# Mutating a nanobody against a TfoX N-terminal domain-containing protein

The target, a bacterial TfoX N-terminal domain-containing protein: MPNIEAVWARIQEHESEEFHQIRGKAFHYGMFGGSIALSTTNQQIAKSDFEKALERVPLRNTVPVQDLRGPSYIYAILMDKRIRQNDW

The starting nanobody, numbered sequentially along its chain: QVQLVESGGGLVQAGGSLRLSCAASGSTFGLIRMGWYRQAPGKQRELVAAIDRHGLEIYADSVKGRFTISRDNAKNTVYLQMNSLKPGDTAVYYCNLKKKEGGRPADYWGQGTQVTVSS

Computed backbone of the complex, before any changes:
């Protein structure tokens, strides 16, 4: 199981690339300090939110992360094969 | 193989405006984003504003509503319109370009342009 630093590096490598929410809505993100900015909302998601979500992978749906900021985006990013890379 | 040239810095009174330009030469194939960072003496370099290849604009909280980033794709140039300048905006402003080279992100930096805001 990679740590948050390794996973954050994967997230950084795929900025500006297209991702899809669980129902198929497309989005992309850009890196902003210790957070990401999202193309479809003014919300930002912090590295610490991803760290918390990483403790709960693999995610079947968005429900296990509903207490975090941007759960649909967290799900989409962590469960994408470019990010998960078969590690969860 | 990408060179960035900033212009538009200078001395300005508080409340004034400046417009920074950054022209990129060389290949921008694989462009991820272009943007502006700044560094004040004794401080870490911080992101000010960026615009990605899709047009997503990103701003530091300290400049939101006052600064506007834009891009002219025909000229490979990004601009930073800085309005309502404050002494705390005083810094060297660096242009940054991020692109993929051989499947990996690479960063390019300009030489920096000084912005000084007098009270």
């Amino acid at each position: 199981m990679p740590n948050i630093e390794a996973v954050w590096a994967r997230i950084q490598e795929h900025e500006s690339e297209e991702f899809h929410q669980i129902r198929g809505k497309a989005f992309h993100y850009g890196m902003f300090g210790g957070s990401i900015a999202l193309s479809t909302t003014n919300q930002q998601i912090a590295k610490s939110d991803f760290e918390k979500a990483l403790e709960r992978v693999p995610l079947r749906n968005t429900v296990p992360v509903q207490d975090l900021r941007g759960p649909s985006y967290i799900y989409a990013i962590l469960m994408d094969k470019r990010i998960r890379q078969n590690d969860w | 193989q990408v060179q960035l040239v900033e212009s538009g810095g200078g001395l300005v009174q508080a409340g004034g405006s400046l417009r920074l330009s950054c022209a990129a030469s060389g290949s921008t194939f694989g462009l991820i984003r272009m943007g502006w960072y700044r560094q004040a003496p004794g401080k870490q370099r911080e992101l000010v504003a960026a615009i990605d290849r899709h047009g997503l604009e990103i701003y530091a909280d300290s400049v939101k509503g006052r600064f506007t980033i834009s891009r002219d794709n025909a000229k490979n140039t990004v601009y930073l319109q800085m309005n309502s300048l404050k002494p705390g905006d005083t810094a060297v402003y660096y242009c940054n370009l991020k692109k993929k080279e051989g499947g990996r992100p690479a960063d390019y930096w300009g030489q920096g342009t000084q912005v000084t805001v007098s009270s």

All structures and effects on binding described here come from computation, and none has been measured.

## 1. D52R + R53K

This CDR2 mutant is predicted to bind far worse than the baseline, the best design so far, which here is the starting nanobody. In the baseline, the binder's Asp52 hydrogen-bonds to target His28, and its Arg53 to target Ser16. The mutant cannot be placed reliably on the target. Replacing a short acid with a long cation is the more drastic change, but the two effects are not separated, and both mutations are dropped.

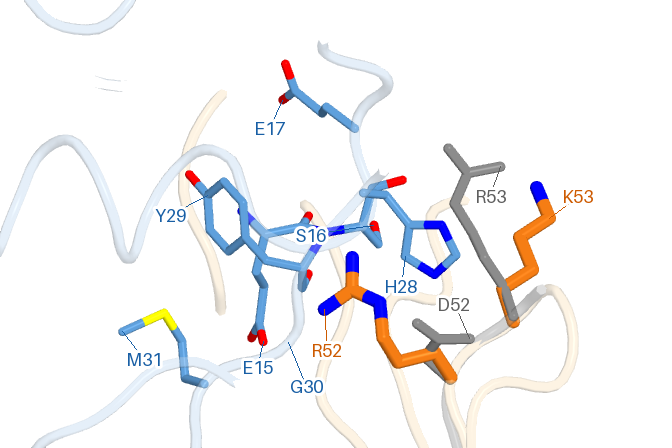
D52R + R53K laid onto the baseline's pose near target Ser16 and His28, with old side chains in gray, new ones in orange and target residues in blue. The close-ups each come from a single predicted structure, whose polar contacts are dashed; the discussion ignores those that don't recur across predictions.

## 2. L56S + I58V + Y59S + K100N

These mutations bring a large predicted loss and are discarded. In the baseline's CDR2, Leu56 rests against target Leu38, Ile58 covers target Gly30, Phe32 and Ala37, and Tyr59 grazes Phe32. In CDR3, Lys100 forms a salt bridge with target Glu17. Shrinking the CDR2 side chains while removing that charge probably costs both packing and electrostatic attraction, though the mutant's position is too uncertain to tell.

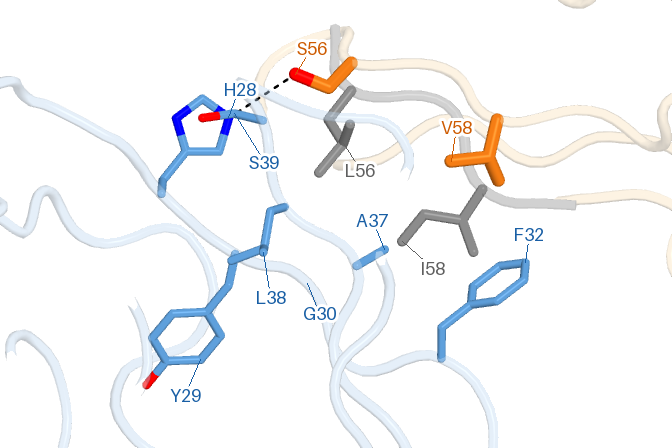
L56S + I58V near target Phe32, Ala37 and Leu38.

## 3. G30N

Predicted binding is essentially unchanged by G30N, so the baseline stays. The binder's position 30, in CDR1, makes no lasting contact with the target as glycine or asparagine, which may explain why it tolerates an added side chain.

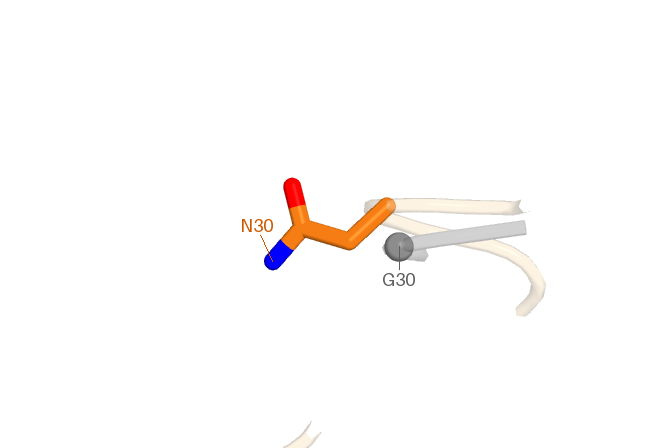
G30N, with no target residue close enough to be drawn.

## 4. F29S + L56W

This mutant is expected to bind about as well as the baseline and is not adopted. The binder's residue 29, in CDR1, stays out of contact. Trp56 reaches beyond target Leu38 to His28, Tyr29, Ala37 and Ser39, but the binder's Ile58 loses its contacts with target Gly30 and Ala37. The large indole may gain surface at its neighbor's expense.

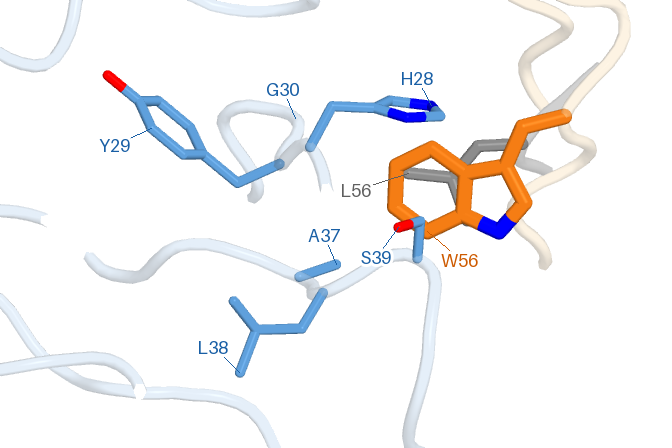
L56W among target His28, Tyr29, Ala37, Leu38 and Ser39.

## 5. R53Y

R53Y is expected to make a weaker binder and is set aside. The binder's Arg53 hydrogen-bonds to Ser16 in a target loop, whereas the tyrosine mutant has no dependable bound structure. A broad, rigid ring may be hard to accommodate here, but the contacts do not establish the cause.

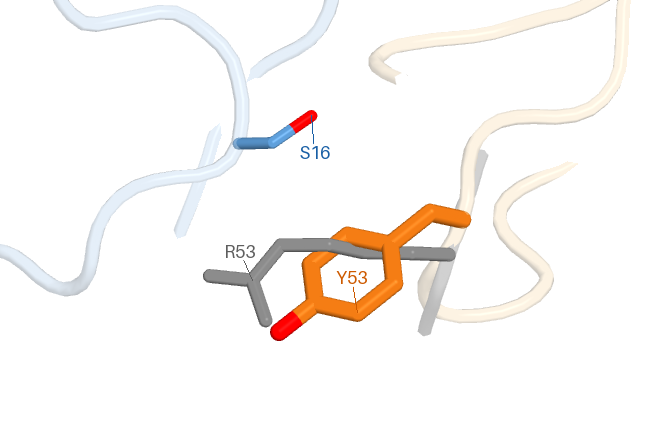
R53Y beside target Ser16.

## 6. D52N

With D52N, predicted binding holds level, and the baseline keeps its aspartate. Asn52 preserves the hydrogen bond to target His28, although the binder's Arg33 loses one to the backbone of target Met31. Since asparagine is a neutral near-match for aspartate, size and hydrogen bonding seem to matter more than negative charge at this position.

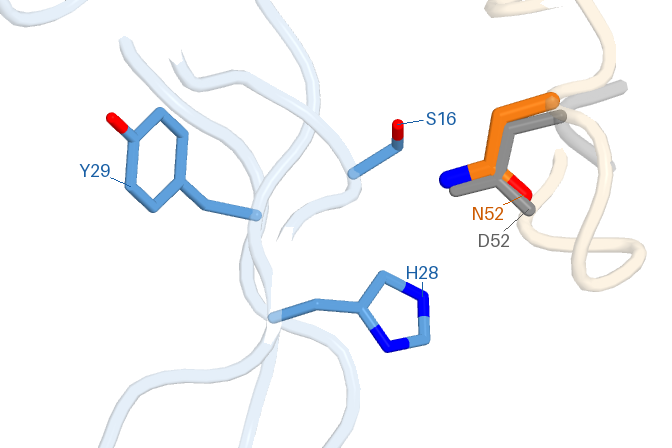
D52N near target Ser16, His28 and Tyr29.

## 7. R33E

A large predicted loss follows from R33E, which is rejected. The binder's Arg33, in CDR1, forms a salt bridge with target Glu15 and a hydrogen bond to the Met31 backbone. Glutamate can reproduce neither the positive charge nor the hydrogen-bond donors, and would probably repel Glu15. No convincing complex emerges.

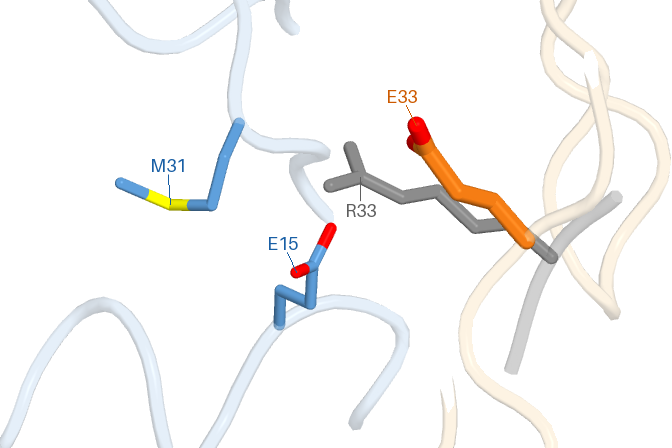
R33E near target Glu15 and Met31.

## 8. D52E

The D52E mutant is predicted to bind worse, so Asp52 stays. Glutamate keeps the charge but adds a methylene group, and the way the mutant sits on the target becomes uncertain. Together with the tolerated asparagine, this suggests that the hydrogen bond to target His28 calls for a short side chain.

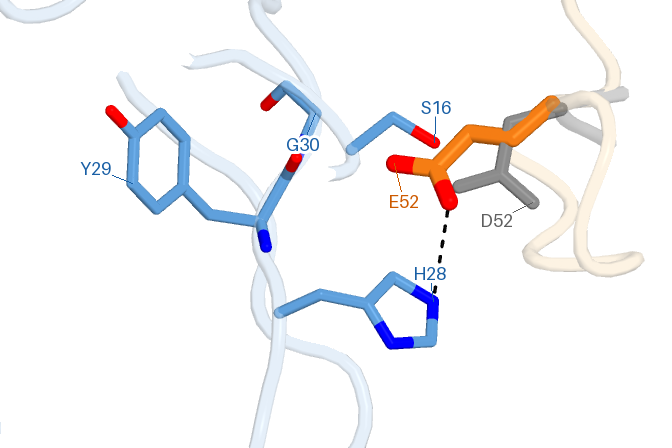
D52E near target Ser16, His28 and Gly30.

## 9. R33N + H54S + K100A + P105N

This combination is expected to be a much weaker binder and goes no further. It removes the cations that pair with target Glu15 and Glu17. It also replaces the binder's His54, which lies against target Ser16 and His28 and hydrogen-bonds to the Ser16 backbone, and Pro105, which touches Glu13 in a target helix. With so much altered and no reliable model of the complex, the loss cannot be assigned to one mutation.

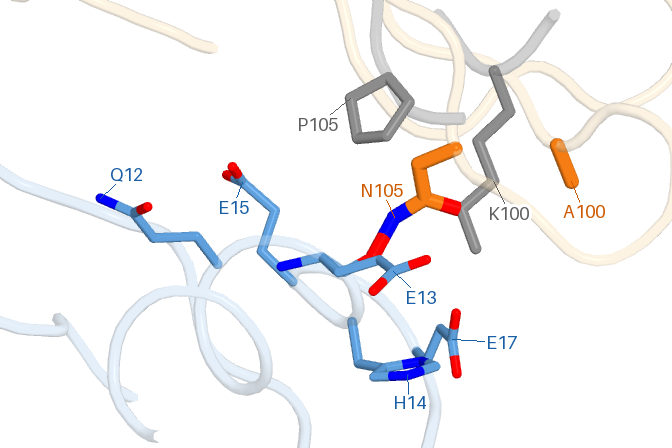
P105N + K100A near target Glu13, Glu15 and Glu17.

## 10. G30N + I58E + K99L + R104E

Predicted binding falls steeply for this mutant, whose placement is unresolved, and the baseline stands. Of the binder residues replaced, only Ile58 has steady target contacts, and glutamate would put a charge against the nonpolar strand surface around target Phe32 and Ala37. That is a plausible cause, but the CDR3 mutations also remove positive charge from a binder facing an acidic site.

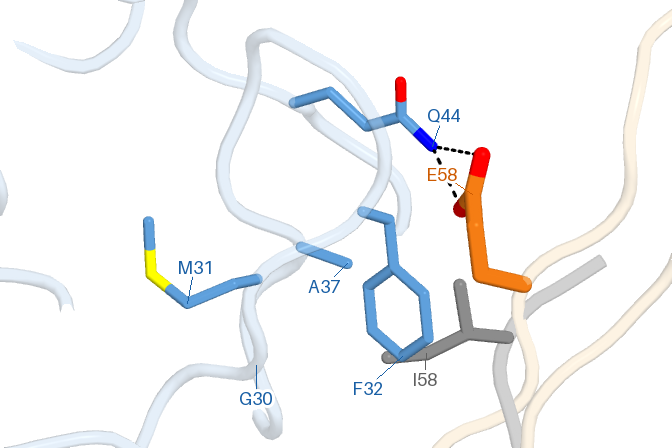
I58E near target Gly30, Phe32 and Ala37.

## 11. Y59D + K98D

The pair is predicted to bind much worse and is not kept. The binder's Tyr59 only brushes target Phe32, while its Lys98, in CDR3, joins Arg33 in pairing with target Glu15. The mutant gives no trustworthy arrangement to inspect. Charge reversal beside Glu15 is the likelier problem, although an acid near Phe32 could contribute.

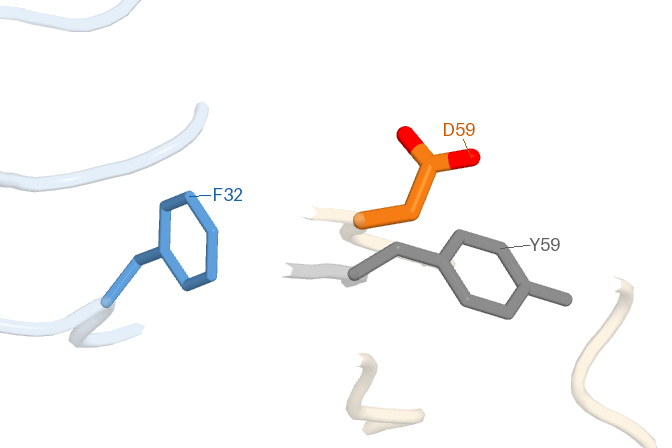
Y59D beside target Phe32.

## 12. R53K + Y59R

No appreciable change in binding is predicted, and the baseline remains. The binder's Lys53 keeps only a faint contact with target Ser16 in place of the hydrogen bond, and Arg59 skims target Phe32 as tyrosine did. The bond to Ser16 therefore looks dispensable, and D52R becomes the stronger suspect in the first mutant.

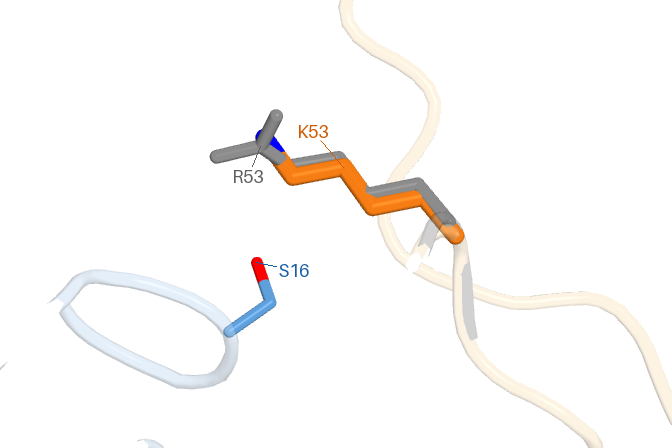
R53K beside target Ser16.

## 13. R33F

R33F is expected to give a far weaker binder, so the arginine is retained. Phenylalanine supplies bulk but cannot pair with target Glu15 or donate a side-chain hydrogen bond to the Met31 backbone, and the mutant finds no reliable docking position. A neutral ring thus fares poorly just as an acid does, suggesting that arginine's own interactions are what count.

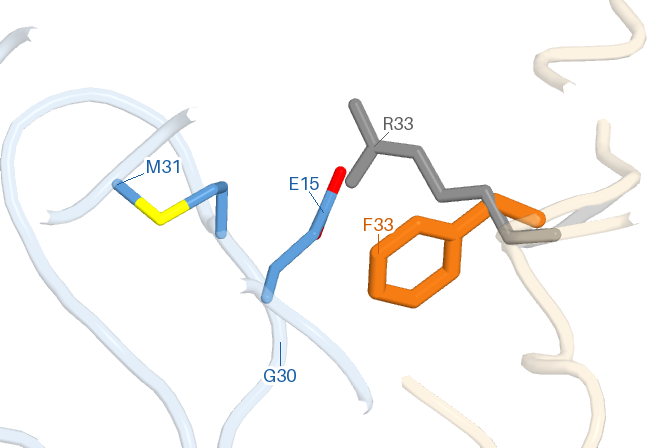
R33F laid onto the baseline's pose near target Glu15, Gly30 and Met31.

## 14. D107Y

This CDR3 mutant is predicted to bind much like the baseline and is left behind. Neither Asp107 nor Tyr107 engages the target steadily. Elsewhere in the binder, Arg33 loses its hydrogen bond to target Met31, and Pro105 its contact with target Glu13. Evidently, individual modelled contacts can disappear with little overall effect.

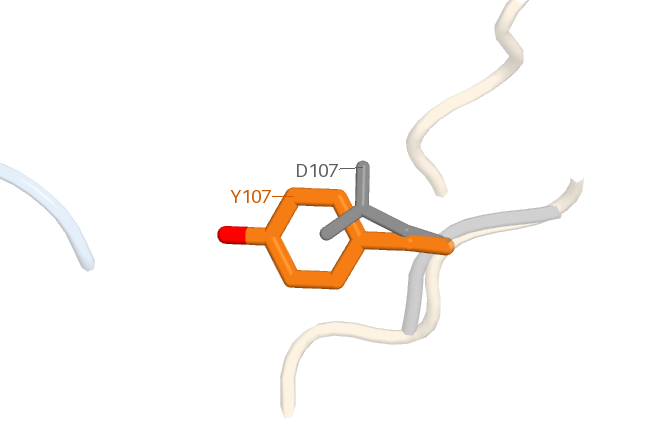
D107Y, with no target residue near enough to be shown.

## 15. Y59L

Y59L yields neither a predicted gain nor a loss, leaving the baseline as it is. Leucine, like tyrosine and arginine at this binder position, makes only glancing contact with target Phe32. Such a peripheral site seems to accept quite different side chains.

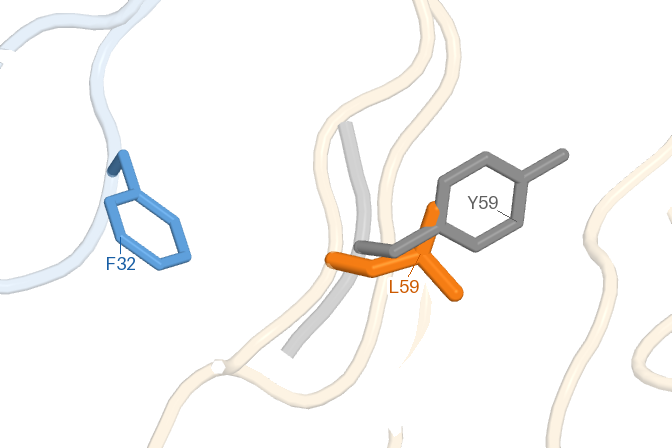
Y59L next to target Phe32.

## 16. I58Y

The I58Y mutant is expected to match the baseline, and Ile58 stays. The binder's Tyr58 still covers target Gly30, Phe32 and Ala37 and adds a hydrogen bond to the Gly30 backbone. Meanwhile, binder Arg33 loses its bond to the adjacent Met31 backbone, so the two changes may cancel.

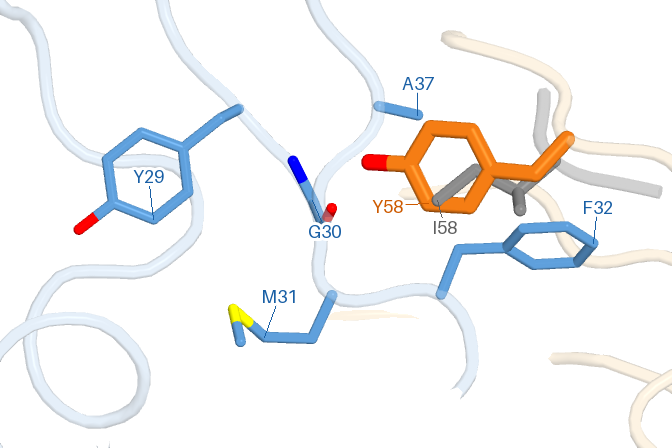
I58Y against target Gly30, Phe32 and Ala37.

## 17. L56F

L56F is predicted to bind better and becomes the new baseline. Where the binder's Leu56 touches target Leu38, Phe56 also reaches Ala37 and Ser39, and binder Arg33 now lies closely against target Glu15 as well as pairing with its charge. Unlike the tryptophan mutant, this one preserves Ile58's contacts. A phenyl ring appears large enough to cover more of the target strand without crowding its neighbor.

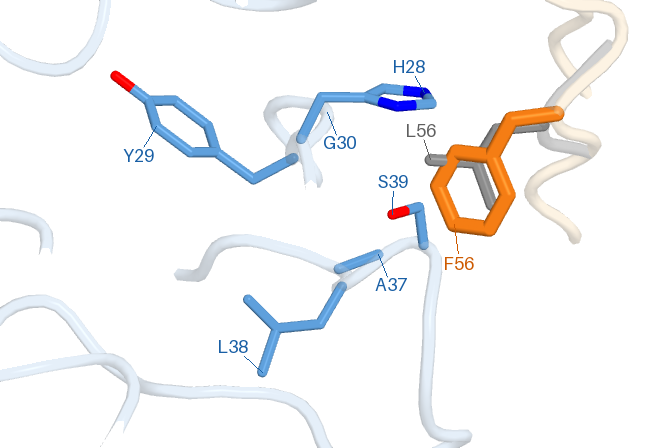
L56F near target Ala37, Leu38 and Ser39.

## 18. F29S + R53V + Y59L + R104K

Added to L56F, these mutations give a predicted gain, and all are carried into the baseline. The binder's Val53 gives up arginine's hydrogen bonds to the side chain and backbone of target Ser16 and makes no steady contact. Ser29 remains away from the target, Leu59 still grazes target Phe32, and Lys104, in CDR3, comes into light contact with target Glu13.

These contacts do not explain the gain, and no single mutation can be credited. The result does suggest that the earlier trouble with R53Y lies in the tyrosine itself more than in losing the bond to Ser16.

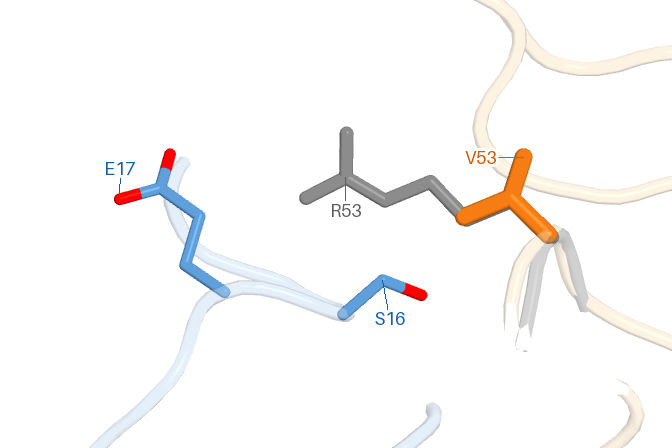
R53V near target Ser16 and Glu17.

## 19. G30N + A106V

This mutant is expected to be a stronger binder than the baseline, and both mutations are kept. Neither binder position, 30 in CDR1 or 106 in CDR3, contacts the target steadily before or after. An indirect effect on loop shape is possible but unproven. G30N alone makes no predicted difference in the starting design, but the background has since changed, so A106V cannot simply take the credit.

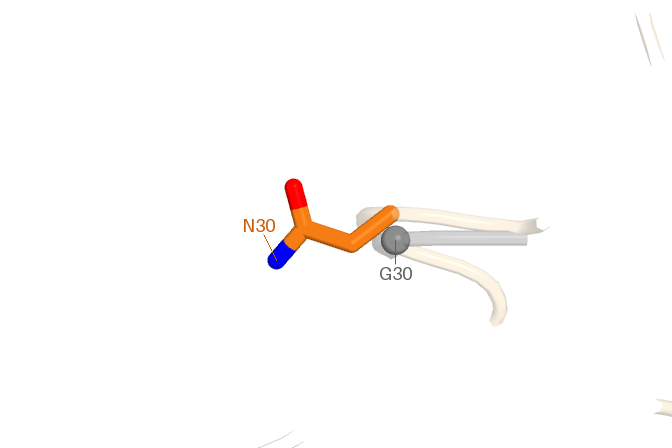
G30N, with no target residue within drawing range.

## What this target wants from a binder

The best design overall carries F29S + G30N + R53V + L56F + Y59L + R104K + A106V. It is predicted to bind far better than the starting nanobody, and its interface is modelled with confidence.

Its sequence: QVQLVESGGGLVQAGGSLRLSCAASGSTSNLIRMGWYRQAPGKQRELVAAIDVHGFEILADSVKGRFTISRDNAKNTVYLQMNSLKPGDTAVYYCNLKKKEGGKPVDYWGQGTQVTVSS

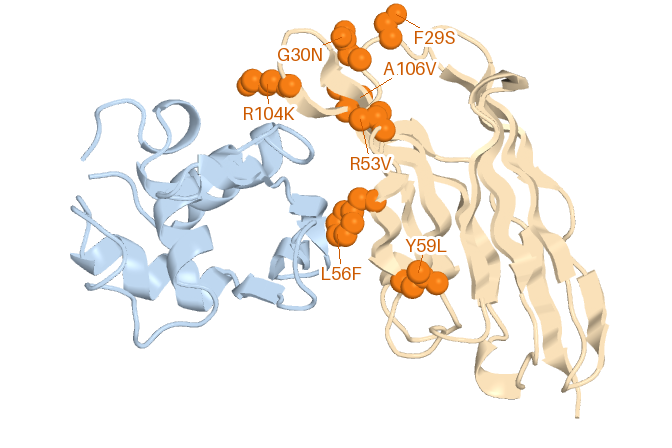
The final complex, with the target in pale blue, the binder in pale orange and side chains that differ from the start as orange spheres.

The predictions favor positive side chains facing the target's acidic loop. The binder's Arg33 and Lys98 pair with target Glu15, while Lys100 pairs with Glu17 and hydrogen-bonds to the Glu13 backbone. The case is clearest for Arg33, which also bonds to the target's Met31 backbone, since the lysines are only ever replaced alongside other residues. Binder Ile32 and Pro105 add close contact with target Glu15 and Glu13, respectively.

At target His28, the predictions favor a short hydrogen-bonding residue, aspartate or asparagine, at binder position 52, with His54 alongside reaching target Ser16. Over the target's strands they favor nonpolar coverage: Phe56 against His28, Ala37, Leu38 and Ser39, isoleucine or tyrosine at 58 over Gly30, Phe32 and Ala37, and framework Leu47 against Phe32. Binder positions 53 and 59 allow more variety.

The predictions argue against replacing Arg33 with an acid or an aromatic ring, lengthening residue 52, or placing tyrosine at 53. With less certainty, they also discourage acids at 58 or 98 and shrinking the CDR2 side chains that cover the strands. Extra contacts appear most useful when they leave the neighboring ones intact.